# Side-chain replacements in a nanobody against a PRD domain-containing protein

A binder that covers hydrophobic side chains must also accommodate the charged and polar groups around them, which are costly to withdraw from water. The site considered here, on a PRD domain-containing protein from Erysipelotrichaceae, poses this problem: its helices and loops mix leucine, methionine and phenylalanine with carboxylates and amides.

Target sequence: MTLKAIIGIIEMSIYNILYNGDKMLKDRIEILRSAAVINDDVAQYVNKVIDTLQEYEFDESKMEMFTTHLAMAVQRIMVSGSVEQLDDSIWSEVQAFDTFNEAKKVYTNITSDTPVQIPESEEKFLLMHLCNLLQKEC

Starting nanobody: EVQLVESGGGLVQAGGSLRLSCAASGFTSSDSYFGWYRQAPGKQRVVVASIILEDLTRYPDSVKGRFTISRDNAKNTVYLQMNSLKPEDTAVYYCAKAGFSGSSKKHWGQGTQVTVSS

Predicted starting complex, target first:
Amino acid sequence: MTLKAIIGIIEMSIYNILYNGDKMLKDRIEILRSAAVINDDVAQYVNKVIDTLQEYEFDESKMEMFTTHLAMAVQRIMVSGSVEQLDDSIWSEVQAFDTFNEAKKVYTNITSDTPVQIPESEEKFLLMHLCNLLQKEC
Amino acid sequence: EVQLVESGGGLVQAGGSLRLSCAASGFTSSDSYFGWYRQAPGKQRVVVASIILEDLTRYPDSVKGRFTISRDNAKNTVYLQMNSLKPEDTAVYYCAKAGFSGSSKKHWGQGTQVTVSS
Repeated sequence: MTLKAIIGIIEMSIYNILYNGDKMLKDRIEILRSAAVINDDVAQYVNKVIDTLQEYEFDESKMEMFTTHLAMAVQRIMVSGSVEQLDDSIWSEVQAFDTFNEAKKVYTNITSDTPVQIPESEEKFLLMHLCNLLQKEC
Repeated sequence: EVQLVESGGGLVQAGGSLRLSCAASGFTSSDSYFGWYRQAPGKQRVVVASIILEDLTRYPDSVKGRFTISRDNAKNTVYLQMNSLKPEDTAVYYCAKAGFSGSSKKHWGQGTQVTVSS
């Protein structure tokens, strides 16, 4: 094992200790912004949502998936993109989860400040992700 | 372009267990739906397990507590663990998948036969 490889392992360990939670989520959003995948307004909005949701202490992996989806969805809406509707049978399953009513409350809270009006097709996908975030693991 | 291949079906005695696998070719991310369905002769195809995104699962009462759906994203594979099998569980089992990156078009496998003898 080379000296450079050992130094790399130590640096990754320190990086992981220092950059947990919300910092890592926002770093991912900054990568998308700096690569011009999303614009400044979208990045600012998603970073505000990350702050708003911090108190829920959602699972980090689920938050990565949700915040990435939210960023891409809001950017897509701003450039006149649209998506096909969520399959009706799948949407029926989403509505049947115990977390669905709470997901609607969270959705209203985080979308009150969106830079765009979110169409129904995208609302269903966001609600699906919020049901996933709200699911407790034991 | 998306292909689903079920395996693991067969003949098993009542009270026994089987594990079905569904290998997906093409890209599969955690942003997806997988479902297991079954169709007995002369009956409609009905869902018996589904998993949405990472771990949002549902089961009908007829199999709840006996069947478990799970996924392994590294292997692009979804599983159905079937325990305490009954003759009523005899059917062709189908795997279904939908992606959510802009479309939720559902894709189906060819099916695998499960036969539970008394």

Residues are numbered sequentially along each chain, without an antibody numbering scheme. All structures and outcomes are computational predictions, untested by experiment. Each mutant is made from, and compared with, the running best.

## G102D

Binder G102, in CDR3, forms a backbone-to-backbone hydrogen bond with target E84. The predicted effect of aspartate here is to leave binding as it is. D102 bonds to the backbone of target Q85 instead and rests against that residue, while binder S101 meets target E84. One contact apparently substitutes for another, and the starting design is retained.

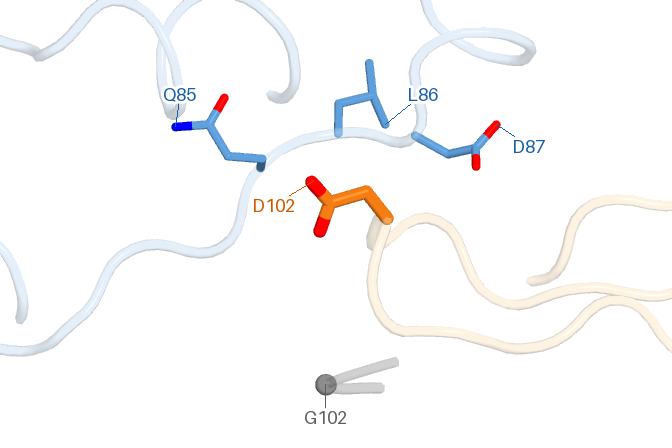
G102D near target Q85, L86 and D87, with the earlier binder overlaid on the new pose, the old residue in gray, the new in orange and the target's in blue. Here and below, any dashes link polar atoms that lie close in one sampled model; only those that persist from model to model count as bonds in the text.

## G99S

Binder G99, also in CDR3, has no persistent contact with the target. For this binder, serine is predicted to help binding. S99 makes no stable contact either, although binder Y33 now packs against target E93. Serine may act indirectly by restricting a flexible loop. G99S is carried forward.

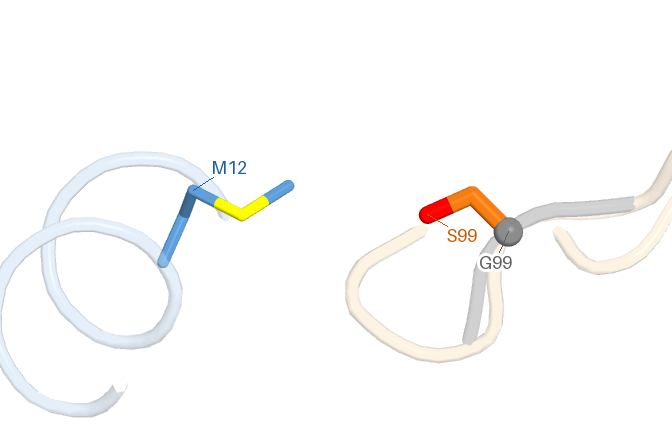
G99S, shown with target M12.

## Y33L/K106I

Binder Y33, in CDR1, lies against target I90 and E93 and hydrogen-bonds to the latter. Binder K106, in CDR3, touches target D87 and I90 and bonds to S89. With leucine and isoleucine in their places, predicted affinity sinks far below the running best. No reliable bound arrangement emerges. The loss of both hydrogen-bonding groups is a plausible cause, but their contributions cannot be separated.

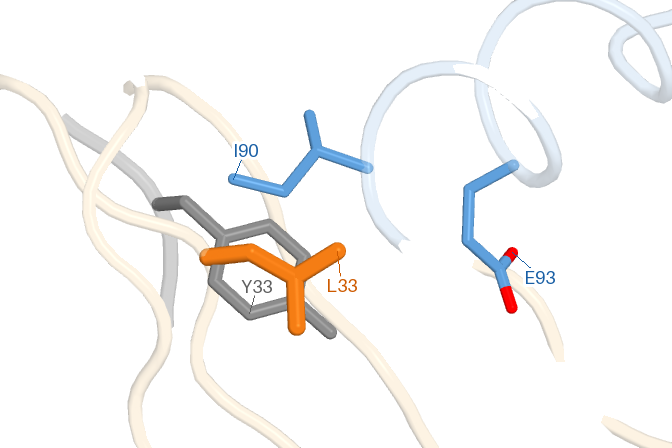
Y33L beside target I90 and E93.

## F100N

Binder F100 extends from CDR3 into a hydrophobic patch formed by target L86, I90, F125 and M128. The modelled effect of asparagine is to weaken binding greatly. The mutant cannot be placed on the target with confidence. A small polar amide presumably cannot replace the nonpolar surface that the ring buries.

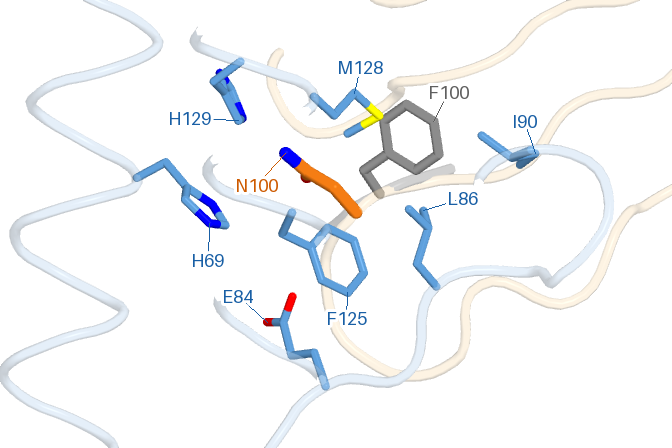
F100N among target residues including L86, I90, F125 and M128.

## T57I

Binder T57, in CDR2, only grazes target F97 and Q135. Isoleucine here is expected to help binding. I57 still just brushes target F97, but binder E54 gains packing against target K62 and M65 and a backbone hydrogen bond to N132. The benefit may therefore come from a shift in how CDR2 sits. T57I joins G99S in the running best.

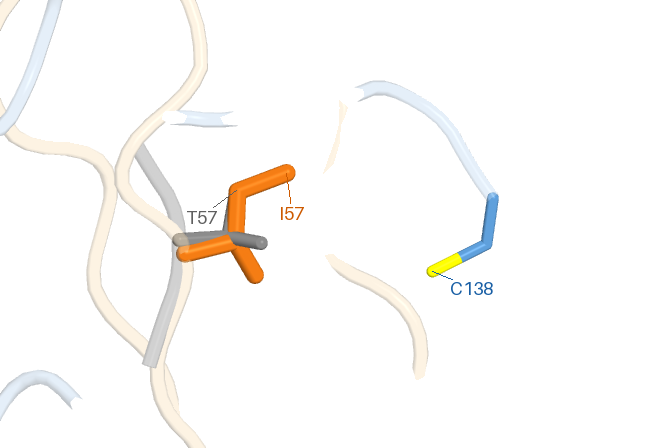
T57I, shown with target C138.

## I52Y

Binder I52, in CDR2, rests on target F97 and M128. The tyrosine mutant's computed affinity falls far below the running best. Y52 touches target I90, E93 and F97 and hydrogen-bonds to E93, while binder Y33 loses its hold on that glutamate. Binder positions 52 and 53 both lose target M128. The larger ring seems to gain its contacts by displacing better ones.

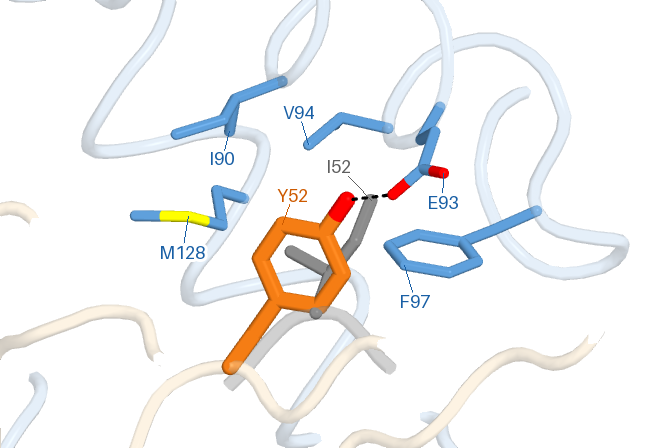
I52Y with target I90, E93, V94, F97 and M128.

## L56F/S104V

Binder L56, in CDR2, contacts target F97, C131, N132 and Q135. Binder S104, in CDR3, touches target L86 and bonds to the backbone of D87. Phenylalanine and valine together are predicted to weaken binding severely. F56 loses target C131, and V104 trades the serine's contacts for target E84 and F125. Poorer fit at either position could be responsible.

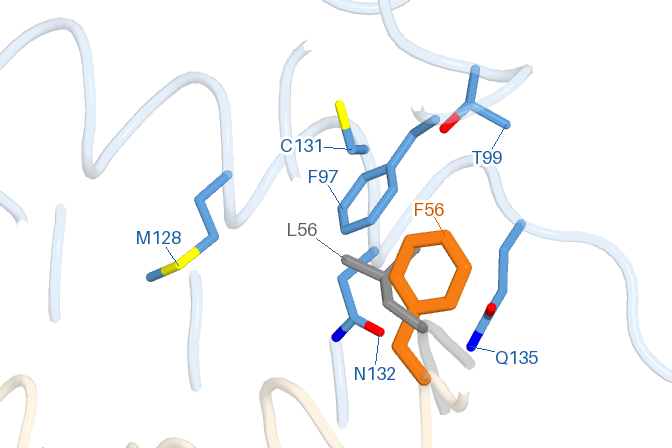
L56F near target F97, C131, N132 and Q135.

## S32Y

Binder S32, in CDR1, makes no lasting contact with the target. For this binder, tyrosine is modelled as binding-neutral. Y32 reaches target L86, I90, F125 and M128, but binder F100 gives up L86 and I90 and picks up target H69. The two rings appear to compete for one patch, with no net gain, and S32 is retained.

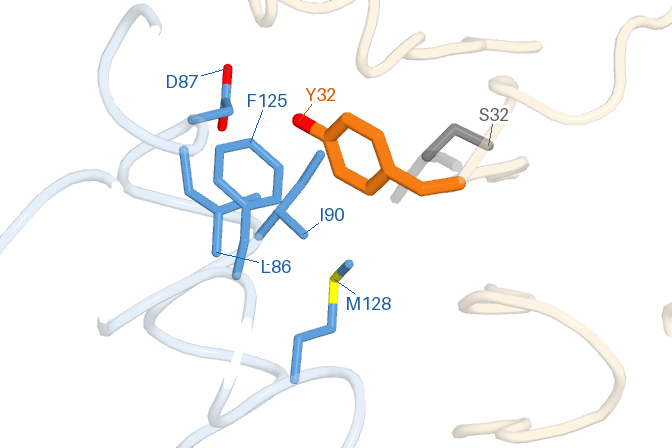
S32Y with target L86, D87, I90, F125 and M128.

## S103G

Binder S103, in CDR3, has only a glancing contact with target E84. The glycine mutant's predicted affinity stays about level with the running best. G103 has no regular partner on the target, which suggests that the serine's contact contributes little. The replacement is not kept.

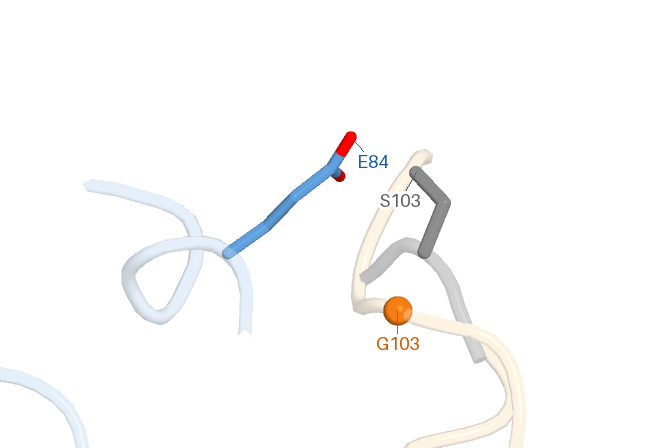
S103G beside target E84.

## E54Q/R58W

In CDR2, binder E54 hydrogen-bonds to target S61 and N132, touches K62 and M65, and lies near the like-charged D59. Binder R58 leans on target F97. The computed effect of glutamine and tryptophan is to leave binding much as it is. Q54 removes the charge repulsion but loses the bond to target S61, W58 adds contact with target E93, and binder L53 loses target M65. Gains and losses may cancel, and neither replacement is kept.

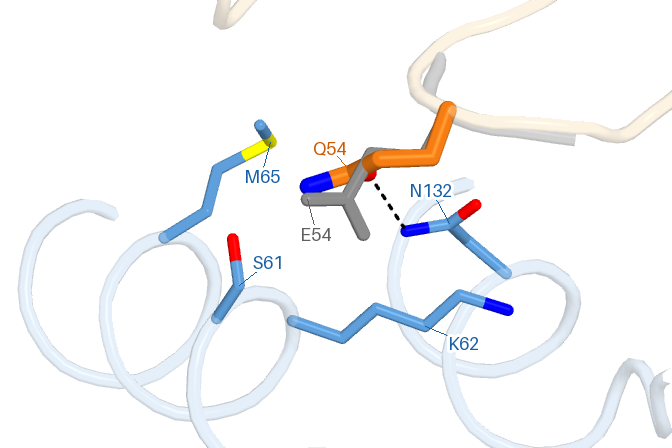
E54Q with target S61, K62, M65 and N132.

## E54Y

Binder E54, with its bonds to target S61 and N132, is now replaced alone by tyrosine. This replacement is predicted to be binding-neutral. Y54 keeps only the packing against target K62 and the backbone bond to N132. The glutamate side chain thus seems dispensable, perhaps because repulsion from target D59 offsets its bonds. The running best is unchanged.

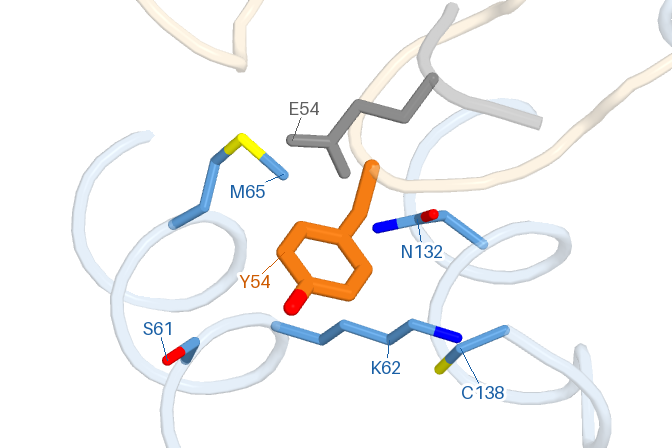
E54Y near target S61, K62, M65 and N132.

## S104F

Binder S104, which touches target L86 and bonds to the D87 backbone, is replaced by phenylalanine. The mutant's expected affinity drops far below the running best. F104 contacts only target F125, and in CDR2 binder E54 loses its packing against target K62 and its backbone bond to N132. The ring may be too bulky to sit beside the target loop without shifting the binder.

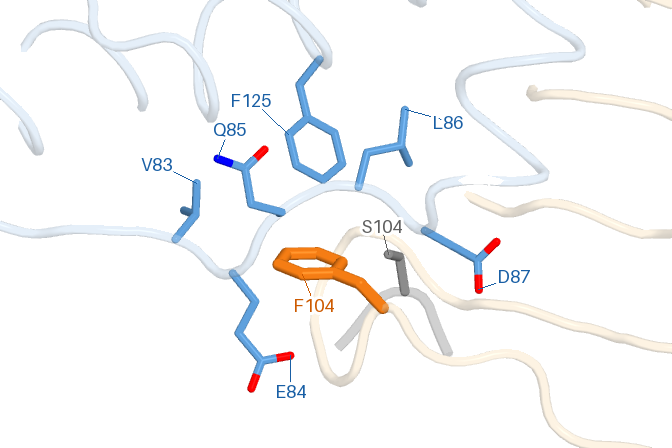
S104F alongside target V83 to D87 and F125.

## S104P

Proline next replaces the same binder serine, the partner of target L86 and D87. Its predicted effect is to leave binding essentially unchanged. P104 lies against target E84 and F125 without the bond to D87, so losing that bond cannot alone explain the phenylalanine result. Compactness probably matters more. S104 stays in the running best.

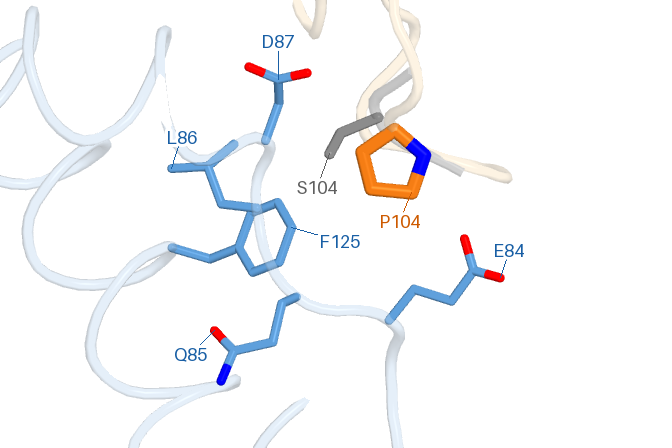
S104P alongside target E84 to D87 and F125.

## S50D/L56F

In CDR2, binder S50 hydrogen-bonds to target E93, and binder L56 sits against target F97, C131, N132 and Q135. Aspartate and phenylalanine together are predicted to hinder binding greatly. No dependable complex is obtained. Repulsion between binder D50 and target E93 is a reasonable inference, but L56F, never tested alone, may also contribute.

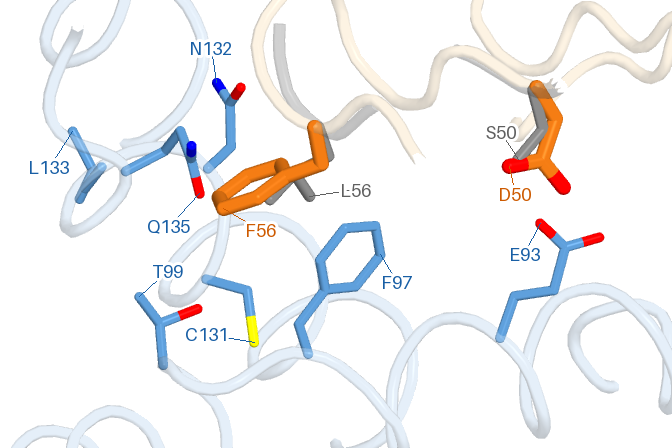
S50D/L56F overlaid on the earlier design's pose, near target E93, F97, C131, N132 and Q135.

## D55T/R58Y

Binder D55, in CDR2, forms a salt bridge with target K62 and touches Q135, but lies close to the acidic E137. Binder R58 contacts target F97. With threonine and tyrosine, predicted affinity rises above the running best.

T55 rests against target K62 and bonds to N132, while Y58 spans target E93, A96 and F97. The framework also engages, with binder Y37 bonding to target S89 and binder V47 touching target E93. Relief of acidic repulsion and broader packing on the helix may both contribute, although neither replacement is isolated. Both are carried forward.

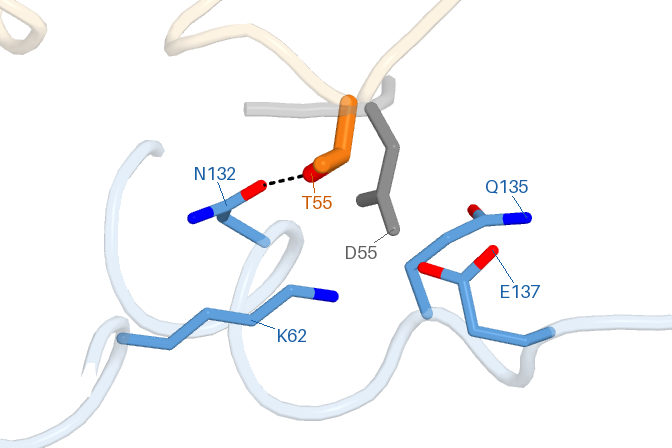
D55T with target K62, N132, Q135 and E137.

## I52Y in the D55T/R58Y background

Binder I52 still contacts target F97 and M128 in the new running best. The computed effect of tyrosine is again to weaken binding sharply. Y52 bonds to target E93 and leaves M128, binder Y33 loses E93, and binder Y37 loses target S89. The recurrence suggests that tyrosine here disrupts the arrangement around the target glutamate.

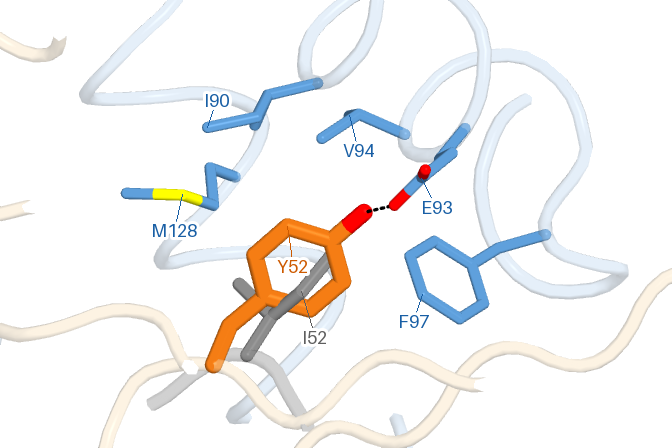
I52Y among target I90, E93, V94, F97 and M128.

## Y58R/K106I

Binder Y58 covers target E93, A96 and F97, while binder K106 forms a salt bridge with target D87 and bonds to S89. Restoring arginine and introducing isoleucine is predicted to hinder binding severely. R58 keeps target A96 and F97 but loses E93, and I106 touches target D87 and I90 without either polar interaction. Covering a carboxylate with a nonpolar group is probably costly, though the reversion may share responsibility.

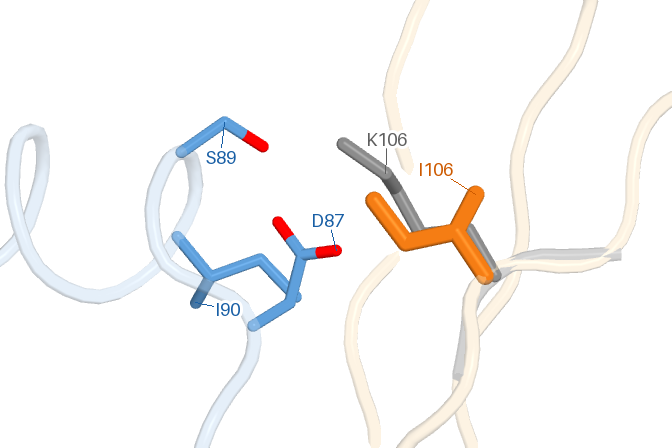
K106I with target D87, S89 and I90.

## The D55T/T57I/R58Y/G99S design

The best design overall carries D55T/T57I/R58Y/G99S and is predicted to bind far better than the starting nanobody.

Final sequence: EVQLVESGGGLVQAGGSLRLSCAASGFTSSDSYFGWYRQAPGKQRVVVASIILETLIYYPDSVKGRFTISRDNAKNTVYLQMNSLKPEDTAVYYCAKASFSGSSKKHWGQGTQVTVSS

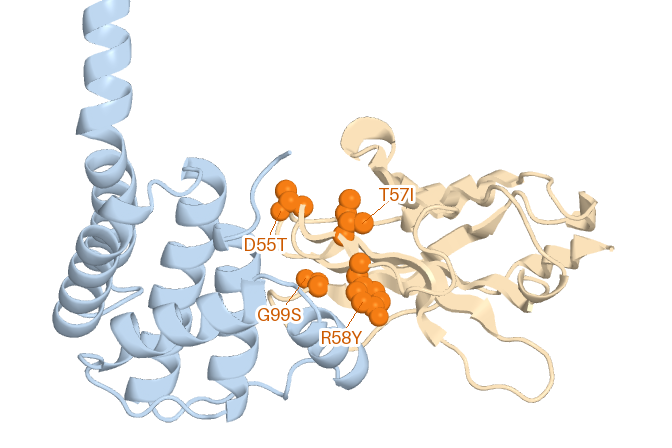
The whole final complex, with the target in pale blue, the binder in pale orange and side chains that differ from the start as orange spheres.

The predictions favor a hydrophobic center, with an aromatic binder F100 on target L86, I90, F125 and M128, and aliphatic binder I52, L53 and L56 on the adjoining helical surface. Around it they favor polar partners: binder Y33 and S50 for target E93, and binder K106 for target D87 and S89, although the evidence for these comes from paired replacements. In the binder, they also favor neutral T55 together with aromatic Y58, as well as I57 and S99, which seem to act indirectly.

Binder positions 32, 54, 102 and 103 tolerate the replacements tried without predicted gain, and position 104 accepts a compact serine or proline. The predictions argue against a small polar residue at 100, tyrosine at 52 and phenylalanine at 104. Less certainly, they disfavor an acid at 50, phenylalanine at 56, valine at 104 and aliphatic side chains at 33 or 106.